An arginine in a helix, just beyond a loop aspartate, marks one end of this site on the PBS lyase HEAT-like repeat-containing protein from Methanocella conradii. From there, a largely nonpolar helical surface runs toward the target's N-terminal loop. The binder was a 113-residue nanobody, numbered here sequentially along its chain rather than by an antibody scheme.

Target sequence: MQKDAPMEIRIMAIDALGEIGDSRAVEPLIELLKSDDYLYVRKRAAYTLYLFLKMEGLSDALRQKIMSHWRSWYLT

Starting nanobody: QVQLQESGGGLVQAGGSLRLSCAASGNTSLLVVMGWYRQAPGKEREFVAAISRGGRTYYADSVKGRFTISRDNAKNTVYLQMNSLKPEDTAVYYCASVLGLYWGQGTQVTVSS

Predicted starting complex, target first:
């Protein structure tokens, strides 16, 4: 029995959020980085958040929020 | 902010059909892959079906051939057509984003034998 959507579908959704580039995706992506059961999904969320850090116009508050969670993830 | 509202649940005899609807409002640009999950009493929530913005569909093995997911982009609405219902399909059905970030309140589906 499948309890969650297949990992491939979750990865596609994460990638689509990064491609759209709407900064409102930042908080949902942080939640995935913190709590998704699969390491590969968490890594994809981290990478997508990194792409947001490179965006012109990202607010300082969102930038700091990404950095606090992304750096912790990167060091583990 | 996104709001998801399910409708269409109810009581149906085994072998019957129901059509669930999920109306989305608010910041719907983030709803890139939408789906249905269900939770039966005493069980963990499980994936049922998903549909991408482009119309590609995915189904759990237990519902393939019986359930059809679709979407109407003009209405920001996702549907689940459930045919050949079995008592094992009895559950609360939730509309959600595939990433689990936004959830509706759920709609009860009860299939009697």
């Amino acid at each position: 029995m499948q309890k969650d959507a297949p990992m491939e579908i979750r990865i596609m959704a994460i990638d689509a959020l990064g491609e759209i580039g709407d900064s409102r995706a930042v908080e949902p992506l942080i939640e995935l980085l913190k709590s998704d059961d699969y390491l590969y999904v968490r890594k994809r969320a981290a990478y997508t958040l990194y792409l947001f850090l490179k965006m012109e116009g990202l607010s300082d508050a969102l930038r700091q929020k990404i950095m606090s969670h992304w750096r912790s993830w990167y060091l583990t | 902010q996104v709001q998801l509202q399910e409708s269409g649940g109810g009581l149906v005899q085994a072998g019957g059909s129901l059509r669930l609807s999920c109306a989305a409002s608010g910041n719907t640009s983030l709803l890139v892959v939408m789906g249905w999950y269900r939770q039966a009493p005493g069980k963990e929530r499980e994936f049922v079906a998903a549909i991408s913005r482009g119309g590609r569909t995915y189904y759990a093995d237990s519902v393939k051939g019986r359930f059809t997911i679709s979407r109407d982009n003009a209405k920001n609405t996702v549907y689940l057509q459930m045919n050949s219902l079995k008592p094992e399909d009895t559950a609360v059905y939730y509309c959600a984003s595939v990433l689990g970030l936004y959830w509706g309140q759920g709609t009860q589906v009860t299939v009697s034998s």

All structures and outcomes below are model predictions, and none was checked by experiment.

In the starting model, CDR1 lay against the target's A13, A16, L17, D22, R24 and A25, while CDR3 reached a patch including R10, I14 and L32. Framework residues E44, E46 and F47 held the target's N-terminal loop. Each candidate was built from, and compared with, the best design so far, called the reference. Substituted positions always belong to the binder, and the residues they touch belong to the target.

## Candidate 1: N27G and Y58S

N27 in CDR1 had packed against the target's R24 and hydrogen-bonded to it, while Y58 in CDR2 rested on I9. In this binder, N27G with Y58S was predicted to boost binding, and the candidate became the reference. G27 only grazed R24, and S58 still met I9. Neither large side chain seemed essential, although the contacts did not explain the gain.

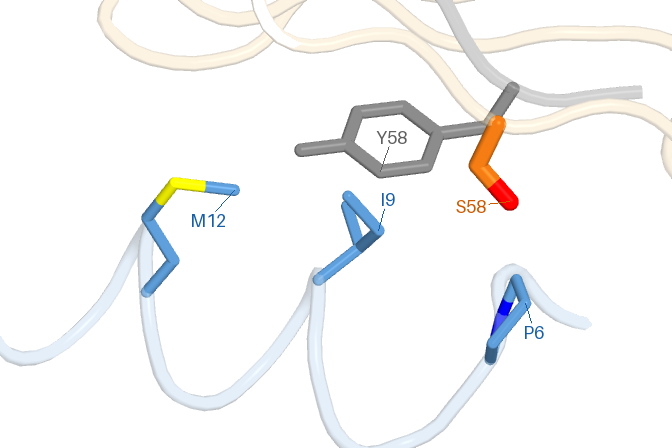
Y58S beside target P6, I9 and M12, with the old side chain in gray, the new in orange and target residues in blue. These views use one predicted model apiece and draw its polar contacts as dashes; a bond that most other predictions lack is treated as absent in the text.

## Candidate 2: L30Y

L30 in CDR1 had leaned on the target's D22 and R24. In the presence of L30Y, predicted binding appeared greatly diminished, and leucine stayed. No reliable bound arrangement emerged. A rigid aromatic ring may have been too bulky where the target's loop meets the helix.

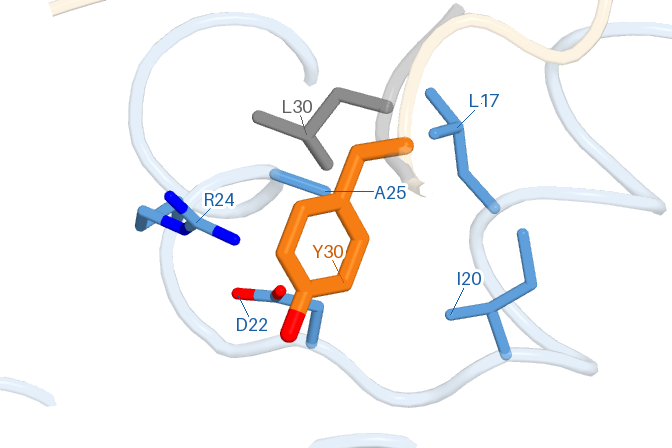
L30Y overlaid on the reference pose, near target L17, D22 and R24.

## Candidate 3: L30R and A50V

L30 had touched the target's D22 and R24, and A50 in CDR2 had just brushed I9. The pair L30R and A50V sharply impaired modelled binding and was dropped. The binder could not be placed with confidence. Arginine might have paired with D22, but it would also have put positive charge beside R24, and the valine's share was unknown.

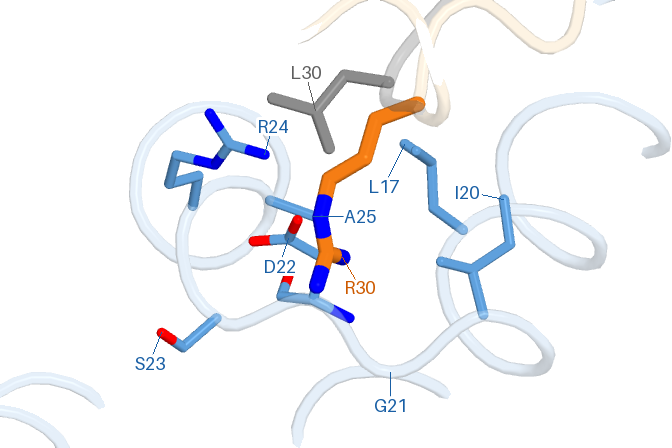
L30R overlaid on the reference pose, near target L17, D22 and R24.

## Candidate 4: L30I

This substitution changed only the branching of the leucine that met the target's D22 and R24. Bearing L30I, the binder was predicted to bind more strongly, and it became the reference. I30 kept both contacts and reached L17, while the backbone of binder G27 gained a hydrogen bond to R24. Branching nearer the backbone probably seated the loop better without adding bulk.

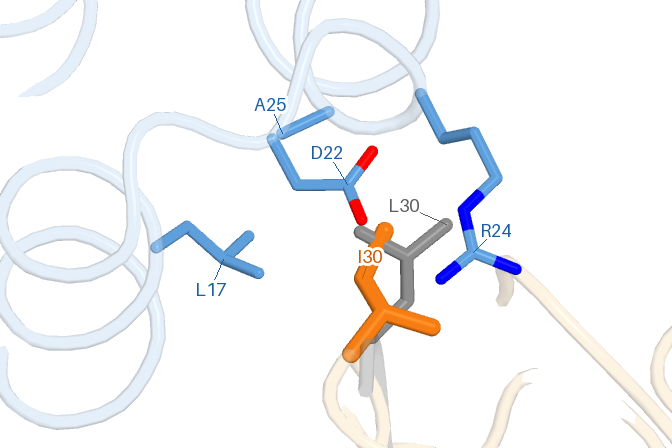
L30I among target L17, D22, R24 and A25.

## Candidate 5: G54R, R56I and G100M

G54 in CDR2 and G100 in CDR3 had lacked lasting target contacts, while R56 lay against M12. Together, G54R, R56I and G100M boosted computed binding, and all were carried forward. R54 stayed clear of the target, I56 kept M12, and M100 spread across L17, R24, A25 and P28. Binder Y37 gained D4, while V98 left I9 and L101 left P28. A flexible, nonpolar methionine covering that patch was the likeliest benefit, though it was not tested alone.

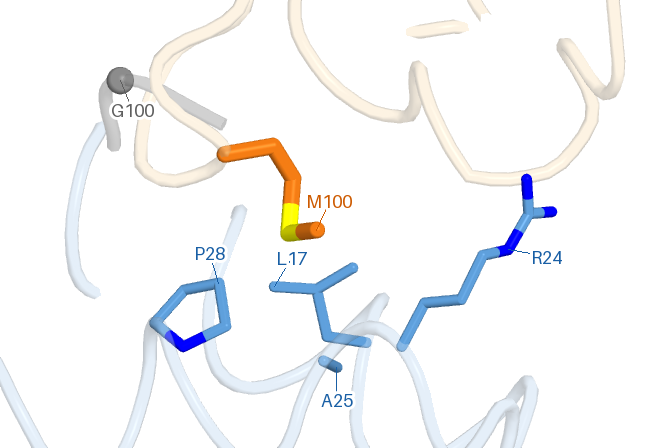
G100M beside target L17, R24, A25 and P28.

## Candidate 6: S52Y and R54Y

S52 in CDR2 had touched the target's M12, and R54 had no steady partner. With S52Y and R54Y present, predicted binding appeared essentially unaffected, so the reference stood. Y52 added A16, while Y54 remained unengaged. Binder R53 formed a salt bridge with E19, Y37 hydrogen-bonded to D4 and V33 reached I9, but I30 lost L17, V32 lost I20 and S58 lost I9. The gains and losses may have cancelled.

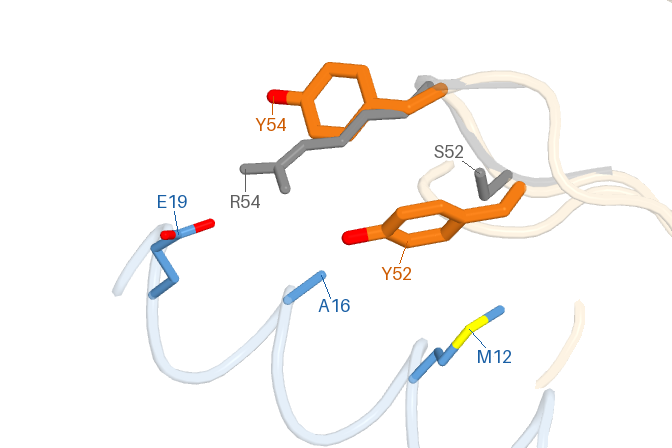
S52Y and R54Y with target M12, A16 and E19.

## Candidate 7: I30G and R54K

I30 had packed against the target's L17, D22 and R24, whereas R54 made no lasting contact. I30G with R54K severely impaired predicted binding, and neither was kept. G30 merely skimmed I20, and K54 stayed unengaged. Binder L99 gained L17, but V32 lost A13 and M100 lost P28. Since the change at 54 was conservative and out of contact, removing the isoleucine side chain probably did most of the harm.

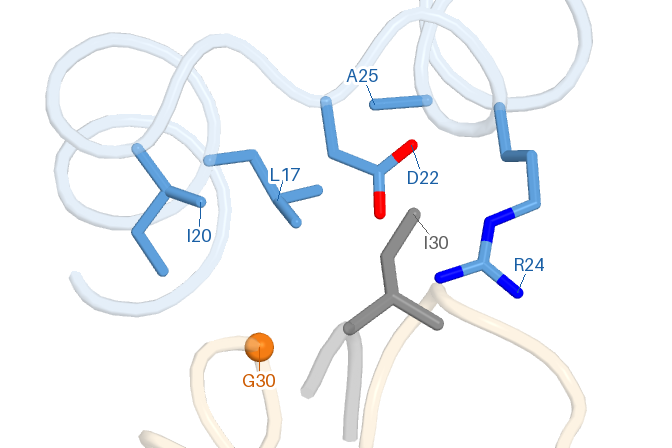
I30G near target L17, I20, D22 and R24.

## Candidate 8: I30Y and L99E

I30 had met the target's L17, D22 and R24, while L99 in CDR3 sat among R10, A13, I14 and L32. Bearing I30Y and L99E, the binder was expected to bind far less strongly and was set aside. No dependable pose was found. Tyrosine at 30 had already fared badly alone, and burying glutamate among mostly nonpolar side chains may have added a cost, even with R10 nearby.

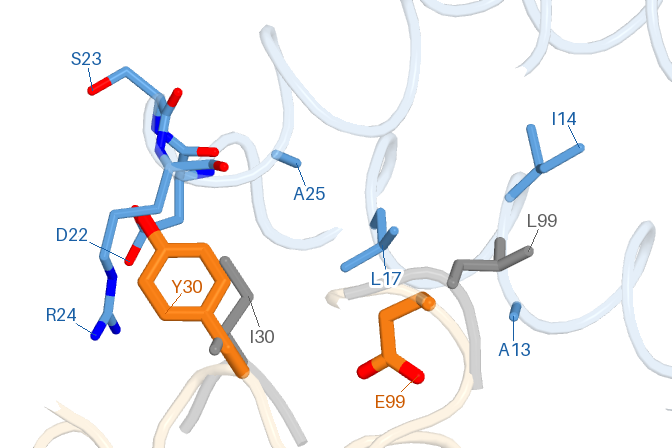
L99E and I30Y overlaid on the reference pose, near target A13, I14, L17, D22 and R24.

## Candidate 9: G27D, V33R and R54Y

G27 had hydrogen-bonded through its backbone to the target's R24, V33 in CDR1 had rested on A13, and R54 was free. In this binder, G27D, V33R and R54Y greatly reduced modelled binding and were discarded. The position of the binder became uncertain. R54Y had been tolerated in candidate 6, which pointed to the new charges, perhaps especially a long arginine facing nonpolar A13.

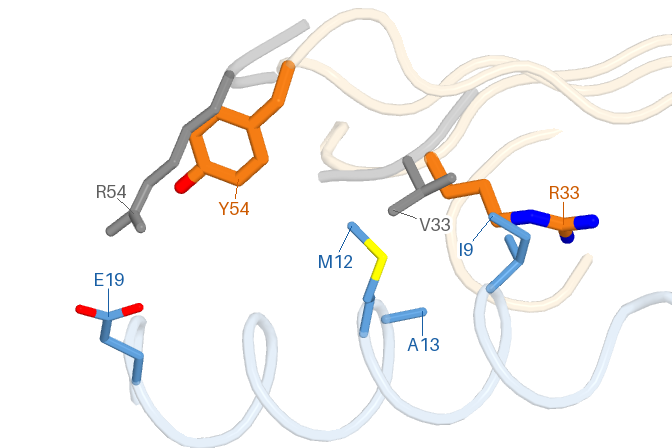
V33R and R54Y with target I9, M12, A13 and E19.

## Candidate 10: L99I and L101G

L99 had packed against the target's R10, A13, I14 and L32, while L101 no longer had a steady contact. In the presence of L99I and L101G, computed binding appeared enhanced, making this the reference. I99 retained the leucine's partners and added L17, and G101 stayed out of contact. Binder V33 and A50 gained I9 and V98 gained R10, while V32 lost I20, Y37 lost D4 and S58 lost I9. Isoleucine may have fitted the patch better, although glycine could also have relaxed the loop.

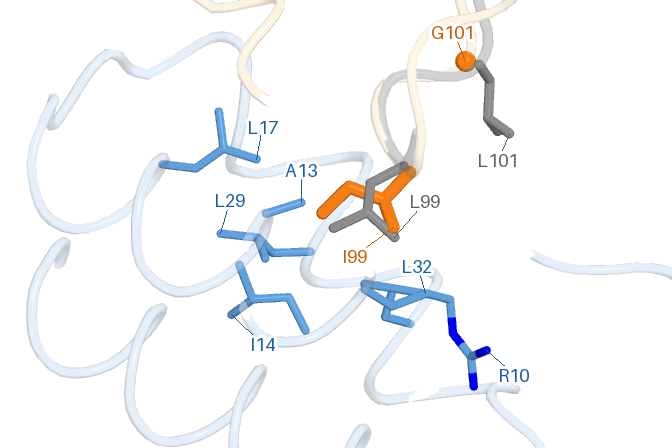
L99I and L101G with target R10, A13, I14, L17 and L32.

## Candidate 11: G27T and S52N

G27 had offered a backbone hydrogen bond to the target's R24, and S52 had only brushed I9 and M12. G27T with S52N scarcely moved predicted binding, so the reference was retained. T27 packed against R24 and hydrogen-bonded to it, while N52 remained peripheral. Binder I30 lost L17 and V98 lost R10, possibly offsetting any benefit of closer contact with R24.

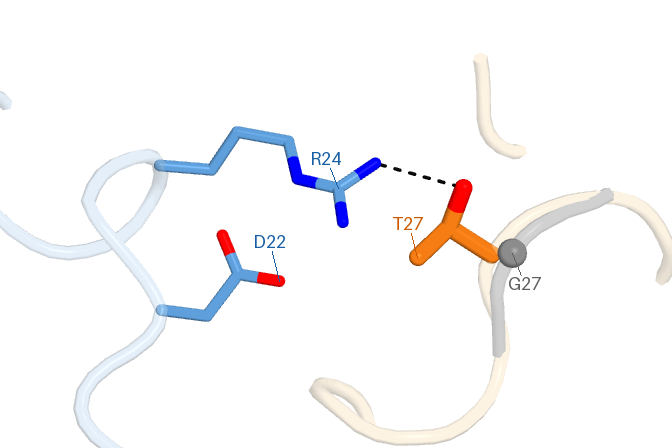
G27T beside target D22 and R24.

## Candidate 12: G27N, V32T and M100L

G27 had bonded to the target's R24, V32 in CDR1 had covered A13, A16 and L17, and M100 had spanned L17, R24, A25 and P28. Bearing G27N, V32T and M100L, the binder was predicted to bind less strongly and was not kept. N27 added packing and hydrogen bonding with R24, but T32 shifted to A16 and I20, and L100 held only L17 and P28. Among other shifts, binder V33 and A50 left I9. A hydroxyl on a nonpolar surface and a shorter reach at 100 were both plausible costs.

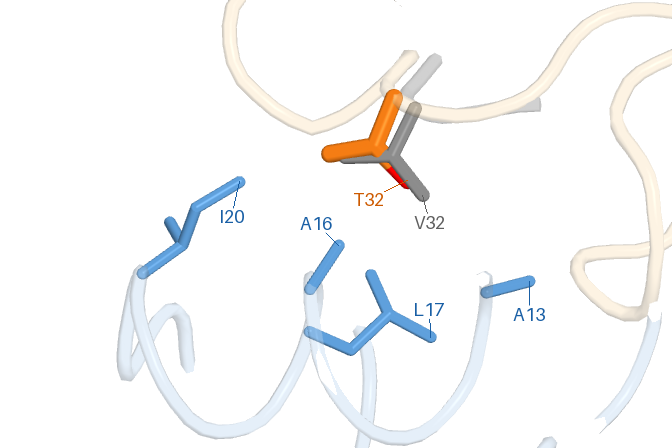
V32T near target A13, A16, L17 and I20.

## Candidate 13: A50F and M100L

A50 had touched the target's I9, and M100 had covered L17, R24, A25 and P28. In this binder, A50F with M100L reduced predicted binding, and the reference stood. F50 reached A5 and P6 as well as I9, and binder S58 and V98 met I9 as V33 left it. L100 again missed R24 and A25. That repeated loss suggested that methionine's length mattered, although leucine was never tested alone.

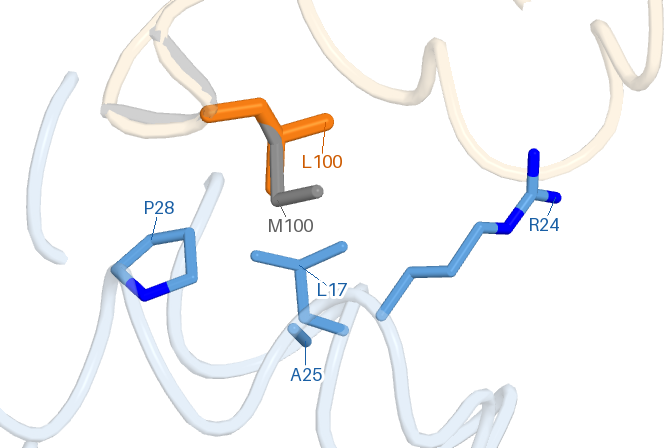
M100L beside target L17, R24, A25 and P28.

## Candidate 14: I30Y

I30 had packed against the target's L17, D22 and R24 in the updated reference. In the presence of I30Y, modelled binding appeared diminished, and isoleucine stayed. This time a pose formed, with Y30 packing on R24 and hydrogen-bonding to it but missing L17 and D22. Binder G27 lost its bond to R24, and V33 and A50 left I9 as S58 met it. The ring apparently could not settle where the compact side chain had.

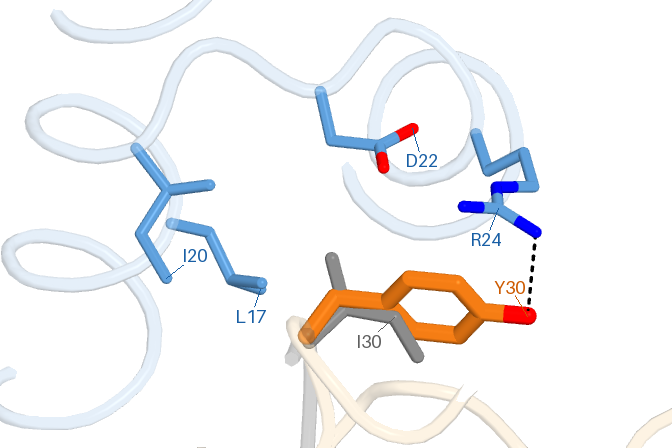
I30Y near target L17, I20, D22 and R24.

## Candidate 15: V33F and S52I

V33 had rested on the target's I9 and A13, which left S52 at the fringe, grazing I9 and M12. V33F with S52I heavily impaired computed binding and was rejected. No convincing complex was obtained. Position 52 had accepted tyrosine and asparagine, so crowding by F33 against the helix seemed the likelier cause, though isoleucine could have contributed.

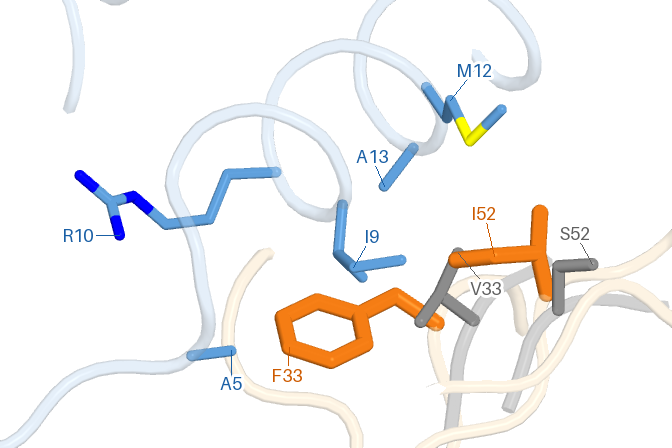
V33F and S52I with target I9, R10, M12 and A13.

## Candidate 16: S29K and V33Y

S29 in CDR1 had lightly touched the target's I20, D22 and R24, while V33 packed on I9 and A13. Bearing S29K and V33Y, the binder was expected to bind less strongly, and neither substitution was retained. K29 stayed marginal, forming no salt bridge with D22. Y33 added M12 and binder S58 met I9, but I30 lost L17 and A50 lost I9. The larger ring may have pushed its neighbours off the helix.

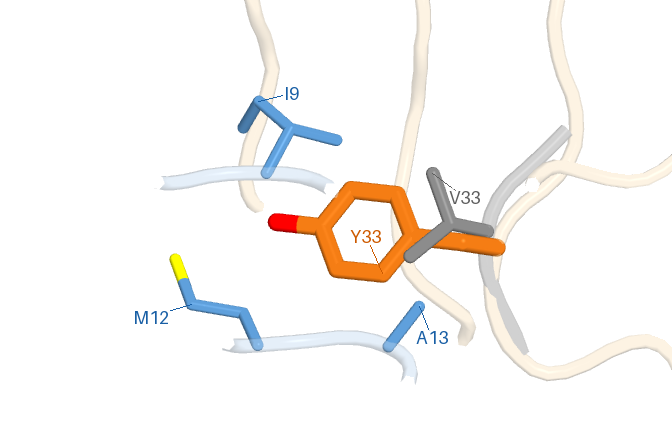
V33Y against target I9, M12 and A13.

## Candidate 17: R54G and I99G

R54 had no lasting partner, whereas I99 sat among the target's R10, A13, I14, L17 and L32. In this binder, R54G with I99G reduced predicted binding drastically, and both were dropped. G54 remained unengaged, and G99 only skimmed P28 and L32. Binder M100 lost R24 and A50 lost I9, while Y37 gained D4 and S58 gained I9. Emptying the nonpolar patch under position 99 was the probable cause.

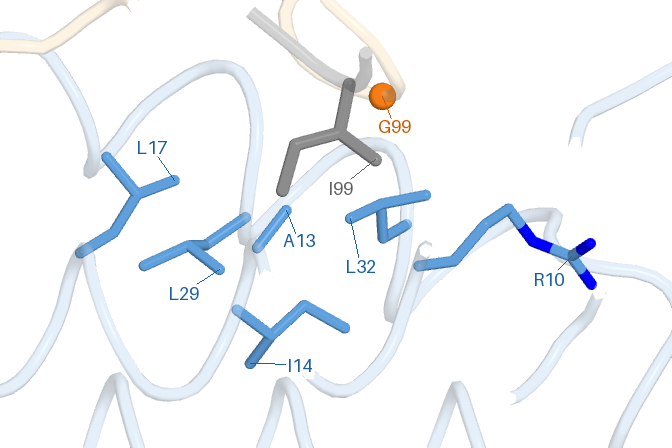
I99G near target R10, A13, I14, L17 and L32.

## Candidate 18: V33K and I99P

V33 had met the target's I9 and A13, and I99 had filled the patch formed by R10, A13, I14, L17 and L32. With V33K and I99P present, modelled binding appeared much diminished, leaving the reference in place. No trustworthy pose resulted. Lysine would have brought charge to a nonpolar face, and proline could have shortened the loop's reach and distorted it, but their effects could not be separated.

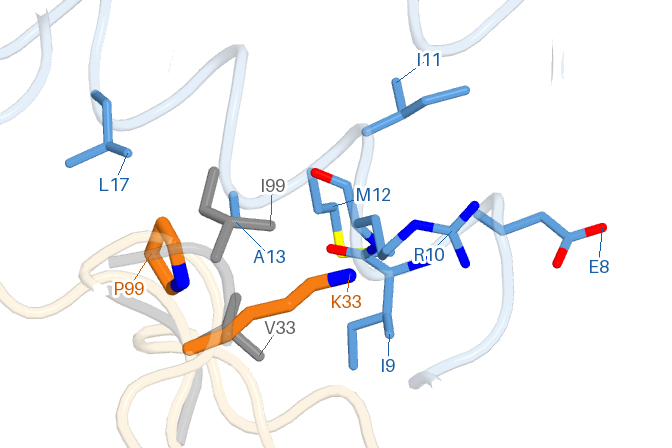
I99P and V33K overlaid on the reference pose, near target I9, R10, A13 and L17.

## Candidate 19: M100W

M100 had stretched across the target's L17, R24, A25 and P28. M100W on its own severely impaired predicted binding, and methionine stayed. The binder no longer docked with confidence. Tryptophan's broad, rigid ring system probably could not follow a surface that suited a slender, flexible chain.

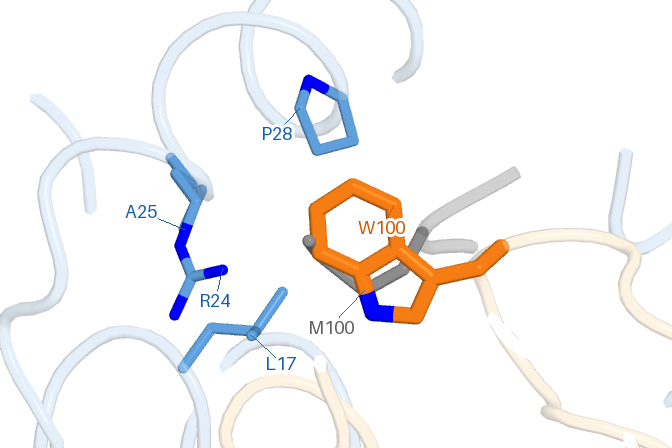
M100W overlaid on the reference pose, near target L17, R24, A25 and P28.

## The resulting design

Candidate 10 was the best overall, with a confidently modelled interface and predicted binding far better than at the start. It carried N27G, L30I, G54R, R56I, Y58S, L99I, G100M and L101G.

Final sequence: QVQLQESGGGLVQAGGSLRLSCAASGGTSILVVMGWYRQAPGKEREFVAAISRRGITSYADSVKGRFTISRDNAKNTVYLQMNSLKPEDTAVYYCASVIMGYWGQGTQVTVSS

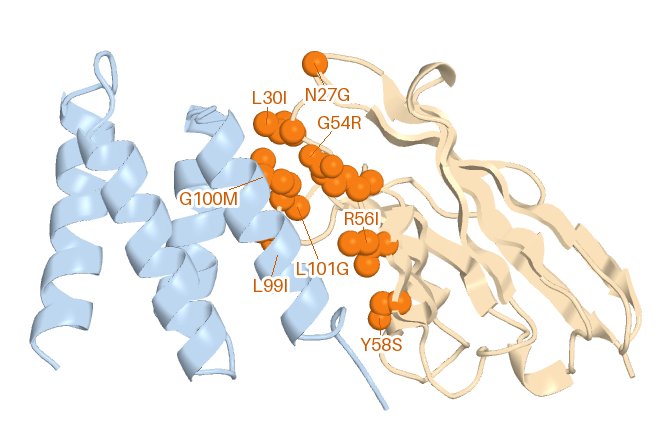
The final complex, with the target in pale blue, the binder in pale orange and side chains that differ from the start as orange spheres.

## What the target wants

The predictions favored compact nonpolar side chains gathered around the target's A13 and L17. Isoleucine at binder position 30 linked L17 to D22 and R24, and it beat leucine in a direct comparison. The preferred designs also had isoleucine at 99 against R10, A13, I14, L17 and L32, flexible methionine at 100 across L17, R24, A25 and P28, and valines at 32 and 33 on the helix face. Those preferences rested mostly on combined substitutions.

The framework contacts were never varied: binder E44 formed a salt bridge with the target's K3, E46 packed on M1, and F47 lay along the N-terminal loop with a backbone hydrogen bond to Q2. Binder positions 27, 52 and 54 looked more permissive, and extra side-chain hydrogen bonds to the target's R24 brought no evident reward.

The models argued against aromatic bulk at binder positions 30, 33 and 100, charge at 30, 33 or 99, glycine at 30 or 99, and proline at 99. They favored close fit on this nonpolar surface over larger side chains.